# Nanobody substitutions at a β-strand surface of TonB

A surface built from β-strands asks a binder to cover nonpolar side chains while also finding hydrogen-bond partners for exposed backbone. The site studied here, on the energy transducer TonB from Dysgonomonas sp. BGC7, posed that problem with valines, leucine and tyrosines set among loops and positively charged residues. All structures and binding changes described here were predicted computationally, and none was measured.

Target sequence: MTVEQMPSFPGGEAEMHKYIASNLKYPEKAKEEGIQGRVTVRFVVSKQGDITNTVILRGIDPECDKEVVRMLKSMPRWIPGSQDGKTVPVYYTIPIIFKLNN

Starting nanobody: QVQLVESGGGLVQAGGSLRLSCAASGSLSSNYLMGWYRQAPGKERELVAAITSRGYTNYADSVKGRFTISRDNAKNTVYLQMNSLKPEDTAVYYCNFEDISRPNYLVGYGGYWGKGTPVTVSS

In silico complex, binder last:
Amino acid sequence: MTVEQMPSFPGGEAEMHKYIASNLKYPEKAKEEGIQGRVTVRFVVSKQGDITNTVILRGIDPECDKEVVRMLKSMPRWIPGSQDGKTVPVYYTIPIIFKLNN
Amino acid sequence: QVQLVESGGGLVQAGGSLRLSCAASGSLSSNYLMGWYRQAPGKERELVAAITSRGYTNYADSVKGRFTISRDNAKNTVYLQMNSLKPEDTAVYYCNFEDISRPNYLVGYGGYWGKGTPVTVSS
Repeated sequence: MTVEQMPSFPGGEAEMHKYIASNLKYPEKAKEEGIQGRVTVRFVVSKQGDITNTVILRGIDPECDKEVVRMLKSMPRWIPGSQDGKTVPVYYTIPIIFKLNN
Repeated sequence: QVQLVESGGGLVQAGGSLRLSCAASGSLSSNYLMGWYRQAPGKERELVAAITSRGYTNYADSVKGRFTISRDNAKNTVYLQMNSLKPEDTAVYYCNFEDISRPNYLVGYGGYWGKGTPVTVSS
């Protein structure tokens, strides 16, 4: 079931990616071990725009997976989704990339 | 349509164990998340543990190391082994099935809930 208006990060997808790049902290042990990859995470954007109910659907490393959850909880309030003129809670799934290039 | 049947709740002393079962039937997608939420009186329903169709597990911090979620693919059944139970684990436990084939979807559509099984942990 699709939503008429999808929720969004303030300023749109570009600002979301910028926030992630700036706020995702590479766990030191994972960095030392060369662990890289894609963490797929699902969460709810509530009617109020808050991030709740975070679930890792595919992880790469316990510390990286934990950091994804921490980083998501640090996000500003999103613009909530809407249907028929009312805000509605929406499940949202994104990939979070851990990449070692300096 | 997905139907969920929960069992295994009850009264248990602190430090004891219970095993909850949730059997799923109907039109099951191949890409799903199944798990357990709980709700104590006056509190919001919270995730306890969930497992994906690929076997990735998630646990609430409050239950890590004490609870284990597992799945029997042949029976389409998930289990929650609850060890070292505490009075704060007292709640109604609800099985949940979510079709996660689509990355974004409305909460309440594409998801199914059991009726709940009460768990009471006495001191």

Residues are numbered sequentially along each chain, without an antibody numbering scheme. Initially, the nanobody's CDR1 and CDR2 lay against the target strand around Val55 and Leu57, while CDR3 ran along target residues Pro89 to Thr93 and reached the N-terminus. Every substitution was in the nanobody, and each trial was compared with the working design, the best found up to that point.

## Trial 1: Leu33Ile, Leu106Phe and Val107Leu

In CDR1, Leu33 rested on target Val55. In CDR3, Leu106 touched target Val3 and Val88, while Val107 covered target Val44 and Pro89 to Tyr91, pairing its backbone with Pro89. Predicted affinity fell, and the starting sequence remained the working design.

Ile33 added target Leu57, but Phe106 and Leu107 shifted toward the target's N-terminus. Nanobody Gly108 took over the Pro89 bond, and Pro103 lost its bonds to target Thr93. The bulkier side chains may have pushed CDR3 out of register.

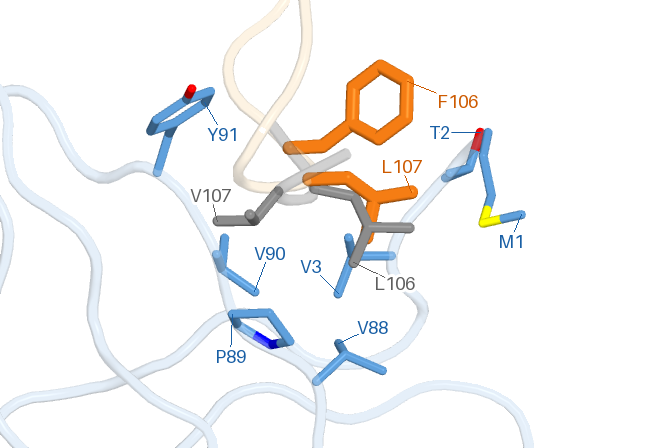
Val107Leu and Leu106Phe near target Met1 to Val3 and Val88 to Tyr91, with old side chains gray, new ones orange and target residues blue. In every panel, a dashed line is a polar contact in that particular model; the text counts only contacts that most of the models share.

## Trial 2: Arg102His and Tyr109Glu

Both CDR3 residues leaned on target Met1. Their replacement was predicted to be tolerated, with no gain to carry forward. His102 and Glu109 only grazed the methionine, suggesting that the original contacts contributed little.

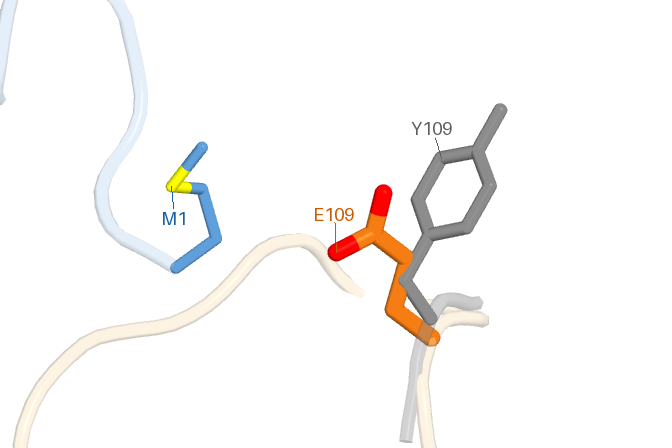
Tyr109Glu beside target Met1.

## Trial 3: Glu98Tyr, Arg102Val and Tyr105Ile

Within CDR3, Glu98 brushed target Arg42 and Tyr91, and Arg102 touched target Met1. Tyr105 hydrogen-bonded to Arg42, lay against Tyr91 and paired with its backbone. The set was predicted to be severely damaging and was discarded. No reliable complex emerged, so removing the polar groups near Arg42 was only a possible explanation.

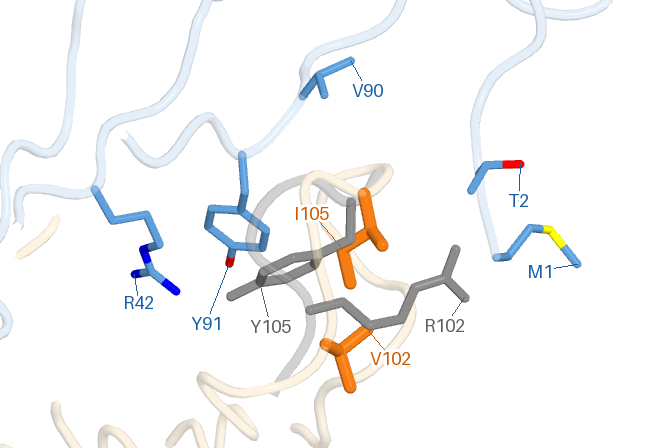
Tyr105Ile and Arg102Val with target Met1, Arg42 and Tyr91.

## Trial 4: Leu33Trp and Asn104Lys

Leu33 contacted target Val55, while Asn104 in CDR3 sat against target Met6 and Tyr92 and hydrogen-bonded to the Thr93 backbone. Computed binding went down, and neither substitution was kept.

Trp33 found no new partner. Lys104 kept the packing but bonded to Tyr92 instead of Thr93. A short amide may suit that backbone better than a long amine, although the tryptophan could also have been responsible.

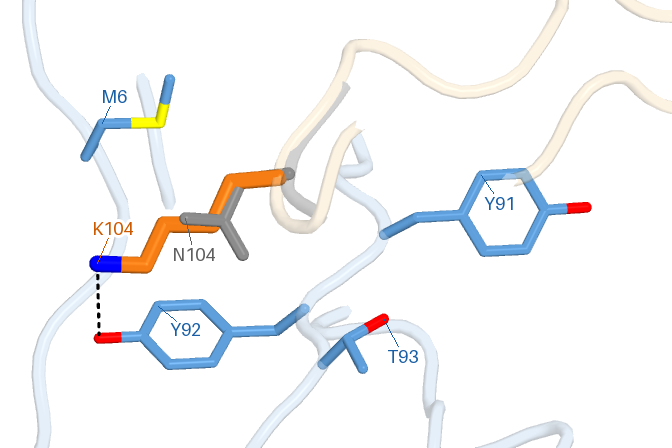
Asn104Lys among target Met6, Tyr92 and Thr93.

## Trial 5: Glu98Phe and Arg102Phe

Glu98 lay at the edge of target Arg42 and Tyr91, and Arg102 against target Met1. With phenylalanine at both positions, the modelled interface deteriorated, so the pair was dropped.

Phe98 settled on Tyr91 and nanobody Leu33 reached target Leu57, but Phe102 had no stable partner. The extra packing perhaps failed to compensate for removing a negative charge near Arg42.

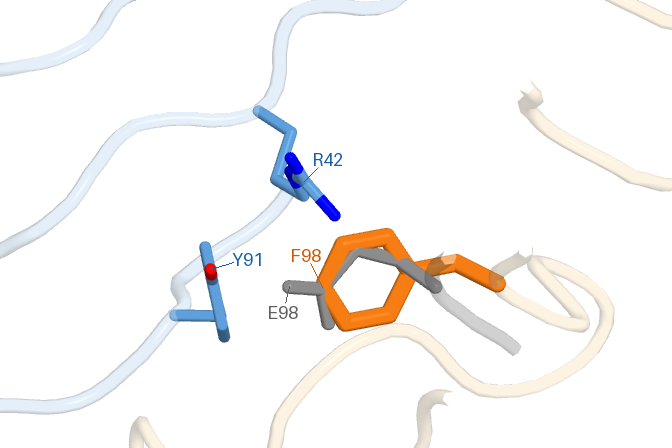
Glu98Phe beside target Arg42 and Tyr91.

## Trial 6: Leu33Ile and Tyr105His

Leu33 covered target Val55, and Tyr105 engaged target Arg42 and Tyr91. Predicted affinity held roughly level, leaving the working design unchanged.

Ile33 moved to target Leu57. His105 kept the backbone bond to Tyr91, added one to target Met1 and packed against the N-terminal segment. Nanobody Asp61 gained a salt bridge to target Lys73, while Ile100 lost Leu57 and Pro103 lost its bonds to target Thr93. Gains and losses apparently balanced.

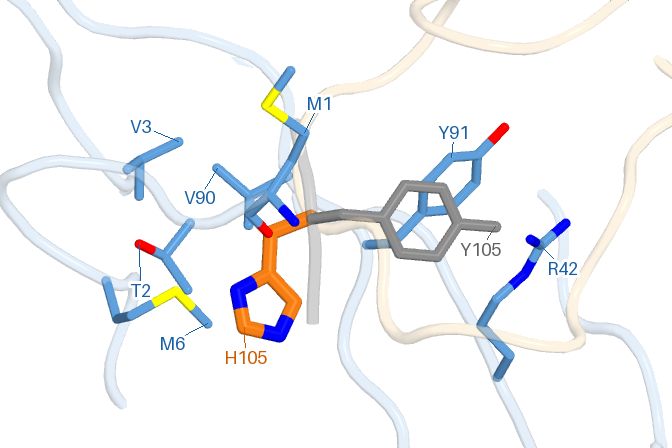
Tyr105His with target Met1, Met6, Arg42 and Tyr91.

## Trial 7: Thr52Asn, Tyr56Arg and Tyr109Trp

In CDR2, Thr52 and Tyr56 both rested on target Leu57, with Tyr56 also reaching target Gly59. Tyr109 touched target Met1. Computed binding dropped sharply, and the variant was set aside. It had no dependable pose to inspect, though more polar side chains plausibly made a poor cover for the leucine.

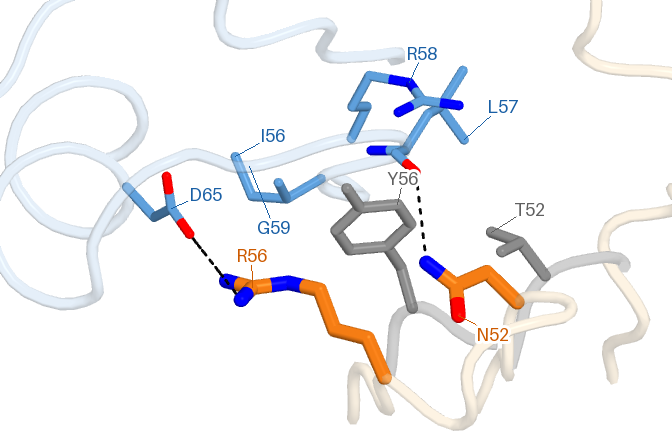
Tyr56Arg and Thr52Asn near target Ile56 to Gly59 and Asp65.

## Trial 8: Asn58Val and Tyr109Leu

Asn58 in CDR2 packed against target Val55 and Ile56 and hydrogen-bonded to the Ile56 backbone, while Tyr109 contacted target Met1. The pair was predicted to be highly damaging and went no further. The nanobody could not be placed with confidence. Valine cannot reproduce the amide's hydrogen bond, making position 58 the likelier cause.

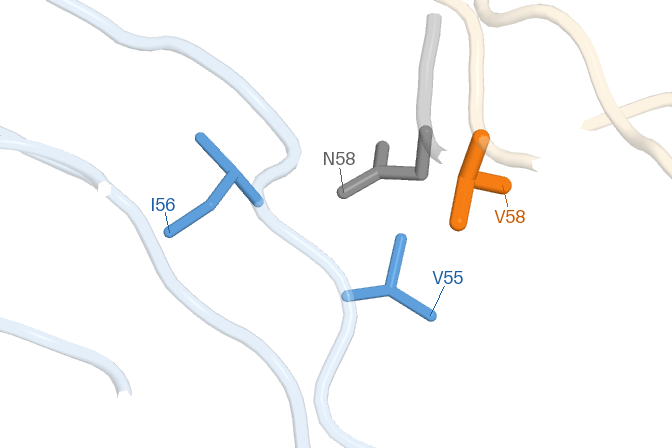
Asn58Val against target Val55 and Ile56.

## Trial 9: Pro103Leu and Leu106Pro

The backbone of Pro103 hydrogen-bonded to target Thr93, including its main chain, and Leu106 touched target Val3 and Val88. Predicted affinity rose, and this variant became the working design.

Leu103 gave up the main-chain pairing but still bonded to Thr93 and now packed against it. Pro106 retained only Val3, and nanobody Tyr105 lost its bond to target Arg42. The leucine's packing, or proline's stiffening of the loop at a new point, may have outweighed these losses.

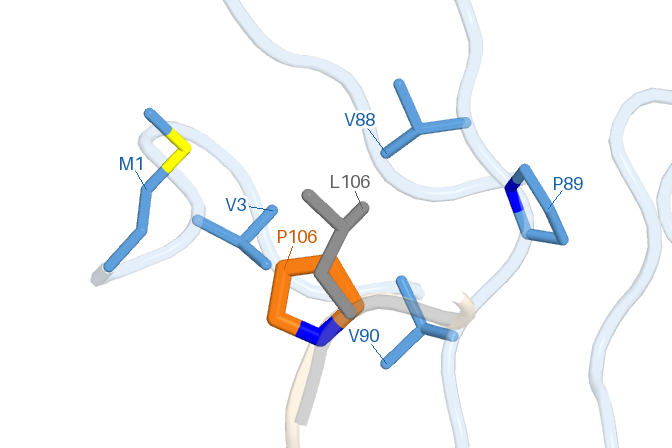
Leu106Pro near target Val3 and Val88.

## Trial 10: Thr57Ile and Gly110Tyr

Neither Thr57 in CDR2 nor Gly110 in CDR3 had a lasting contact with the target. The modelled interface improved, and both substitutions were carried forward.

Ile57 still had no partner, whereas Tyr110 packed against target Met1 and hydrogen-bonded to its backbone. A ring with a hydroxyl suits both tasks, making tyrosine the probable contributor, although it was not tested alone.

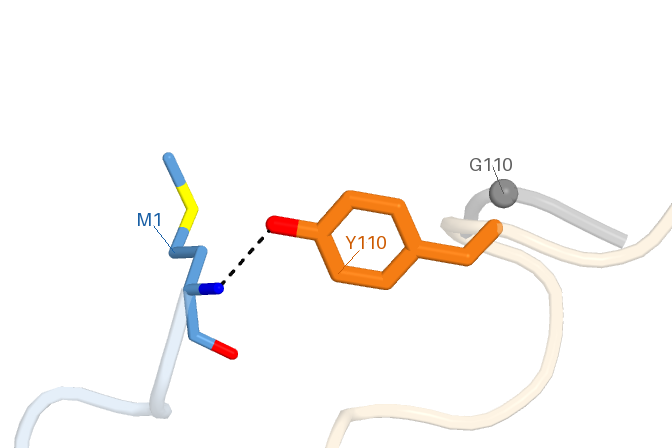
Gly110Tyr beside target Met1.

## Trial 11: Arg102His and Tyr109Ala

By now Arg102 only skimmed target Met1, while Tyr109 still lay against it. Computed binding was essentially unchanged, and the pair was not adopted.

His102 lost contact and Ala109 kept very little, again suggesting that the original side chains were dispensable. Nanobody Arg54 also moved away from the like charge of target Arg58, without evident net benefit.

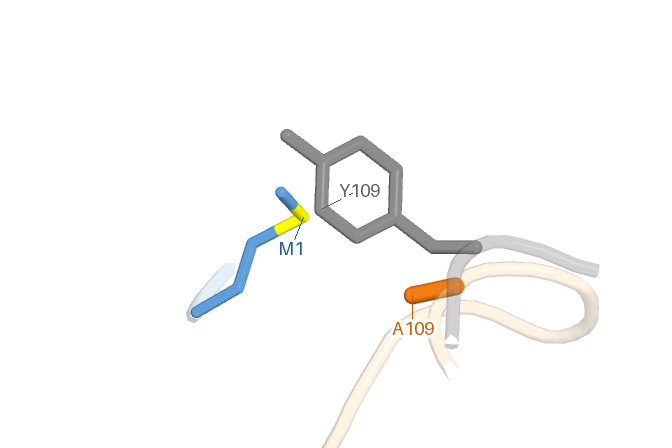
Tyr109Ala near target Met1.

## Trial 12: Glu98Met and Tyr109His

Glu98 made glancing contact with target Arg42 and Tyr91, and Tyr109 packed on target Met1. Predicted affinity fell steeply, so the working design stood.

Met98 lay against Tyr91 and His109 kept Met1, so the contacts did not explain the drop. Since position 109 had accepted other replacements, suspicion fell on losing the glutamate's charge.

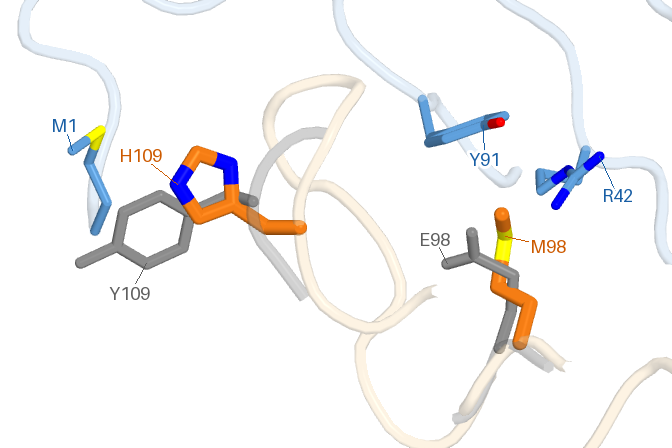
Glu98Met and Tyr109His with target Met1, Arg42 and Tyr91.

## Trial 13: Met34Arg, Tyr56Val and Tyr109Ala

Met34 in CDR1 had no steady target partner. Tyr56 at this stage touched target Ile56, Arg58 and Gly59 and hydrogen-bonded to target Asp65, while Tyr109 contacted target Met1. The combination was predicted to be advantageous and became the working design.

Val56 kept only Ile56, Arg34 and Ala109 made no stable contacts, and framework Leu47 gained packing on target Asn53. A smaller residue at 56 may have let the nanobody settle differently, but the contacts gave no clear explanation.

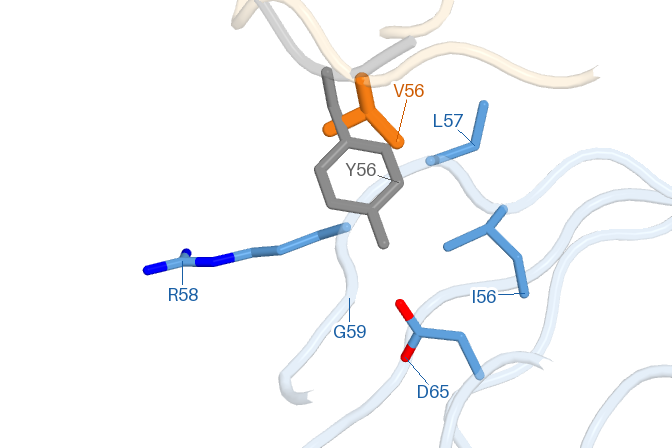
Tyr56Val near target Ile56, Arg58, Gly59 and Asp65.

## Trial 14: Leu33Arg and Tyr105Asp

Leu33 sat on target Val55, and Tyr105 packed and paired backbones with target Tyr91. Computed binding went down drastically, and both substitutions were rejected. No credible pose was found. Each put a charge against a largely nonpolar partner, where shedding water would probably be costly.

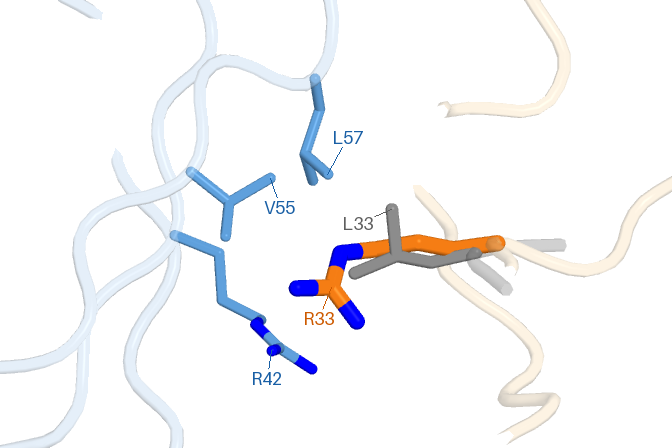
Leu33Arg near target Arg42, Val55 and Leu57, with the variant overlaid on the earlier design's pose.

## Trial 15: Val56Arg and Pro106Thr

Val56 touched target Ile56, and Pro106 touched target Val3. The modelled interface deteriorated badly, and the pair was abandoned.

Arg56 kept Ile56 and formed a salt bridge with target Asp65, but nanobody Asn58 lost its packing on Ile56. Thr106 traded Val3 for target Val88. The salt bridge was apparently too little to offset disturbed packing or a looser loop.

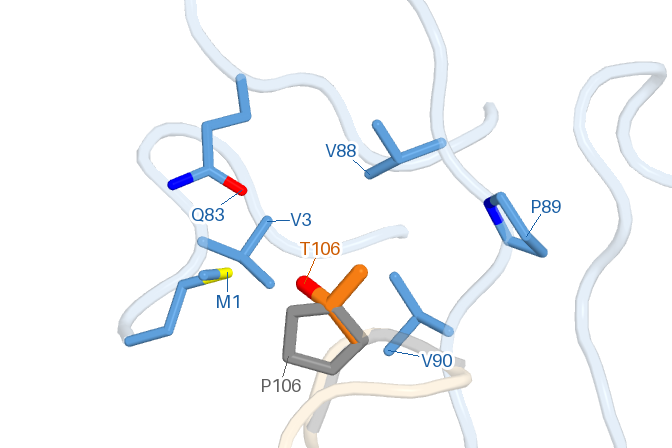
Pro106Thr near target Val3 and Val88.

## Trial 16: Pro106Arg and Tyr110Ala

Pro106 rested on target Val3, and Tyr110 hydrogen-bonded to the backbone of target Met1. A large fall in predicted affinity left the working design in place.

Arg106 touched target Val3 and Val88, while Ala110 lost contact. Nanobody Glu98 gained a salt bridge to target Arg42 and a hydrogen bond to target Tyr91, and Tyr105 regained its Arg42 bond. Losing the proline's rigidity, the Met1 bond or both presumably mattered more.

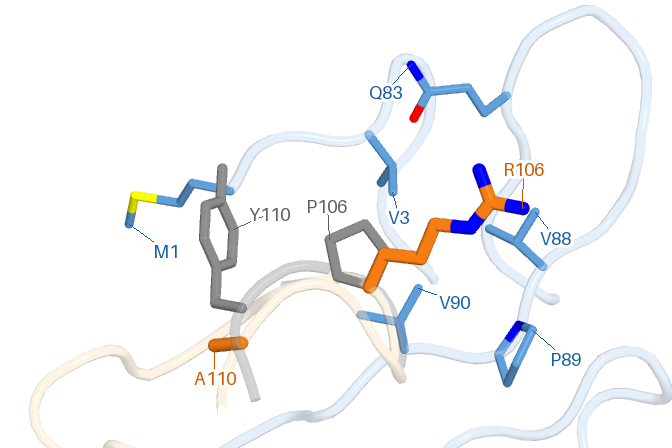
Pro106Arg and Tyr110Ala with target Met1, Val3 and Val88.

## Trial 17: Asn58Met, Glu98Trp and Tyr105Ile

Asn58 packed on target Val55 and Ile56 and bonded to the latter's backbone. Glu98 bordered target Arg42 and Tyr91, and Tyr105 lay along Tyr91. The set was predicted to be very damaging and was not retained. No trustworthy complex formed in the model. All three polar groups had given way to hydrophobic side chains, and their effects could not be separated.

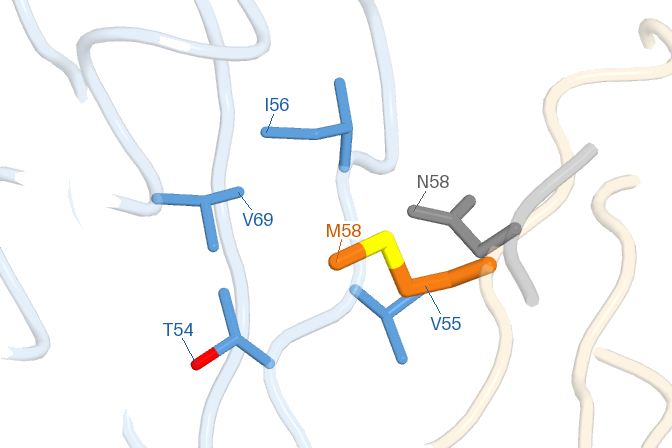
Asn58Met near target Val55 and Ile56.

## Trial 18: Thr52Ser and Leu103Val

Thr52 packed against target Leu57, while Leu103 covered target Thr93 and bonded to it through its own backbone. Computed binding fell substantially, and neither substitution was kept.

Ser52 scarcely reached Leu57. Val103 still touched Thr93 but lost the hydrogen bond, although nanobody Asn104 gained a backbone bond to target Tyr91. Threonine's methyl group or leucine's longer, more flexible shape may have been needed for a close fit.

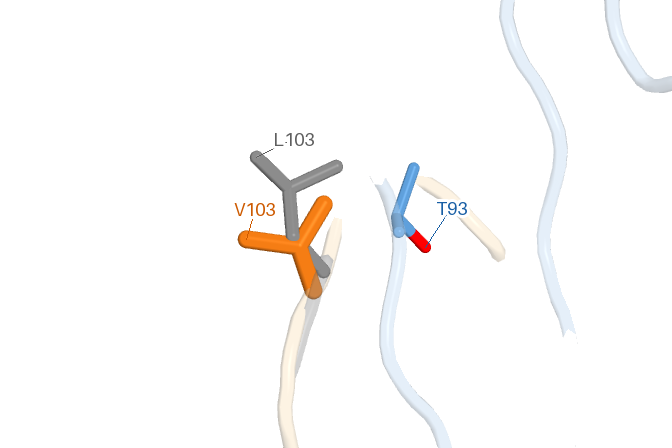
Leu103Val beside target Thr93.

## The resulting design

The best design came from trial 13 and carried Met34Arg, Tyr56Val, Thr57Ile, Pro103Leu, Leu106Pro, Tyr109Ala and Gly110Tyr. Its predicted binding was far better than that of the start, with a confidently modelled interface.

Final nanobody: QVQLVESGGGLVQAGGSLRLSCAASGSLSSNYLRGWYRQAPGKERELVAAITSRGVINYADSVKGRFTISRDNAKNTVYLQMNSLKPEDTAVYYCNFEDISRLNYPVGAYGYWGKGTPVTVSS

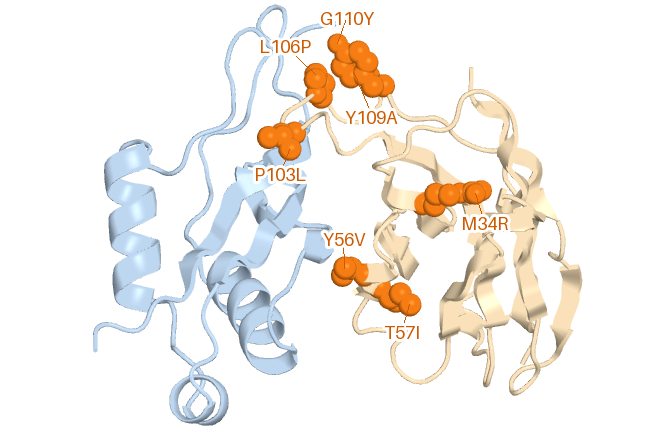
The final complex, with the target pale blue, the nanobody pale orange and side chains that differ from the start as orange spheres.

## What this target wants from a binder

The predictions favored a CDR3 running along target Pro89 to Thr93, combining backbone hydrogen bonds with close packing. On the nanobody, that meant leucine at 103, a short amide at 104, a ring at 105 and a compact valine at 107. Proline at 106 and tyrosine at 110 met the target's N-terminal segment, while Arg102 and Tyr109 appeared dispensable.

Along target Val55 to Leu57, the predictions favored modest nonpolar surfaces from nanobody Leu33, Thr52, Val56 and Ile100, with Asn58 supplying a hydrogen bond to the backbone. Framework Tyr37, Leu47 and Asp61 completed the modelled interface at target Arg42, Asn53 and Lys73, respectively, but were never varied.

Predicted affinity fell in every variant that put a hydrophobic residue in place of nanobody Asn58 or Glu98, placed arginine at 33 or 56, used isoleucine or aspartate at 105, or removed Pro106 once it was present. Because substitutions always came in groups, these were patterns rather than isolated effects. Overall, the predictions favored preserving the fit along the strands, and an added salt bridge or extra bulk did not make up for disturbing it.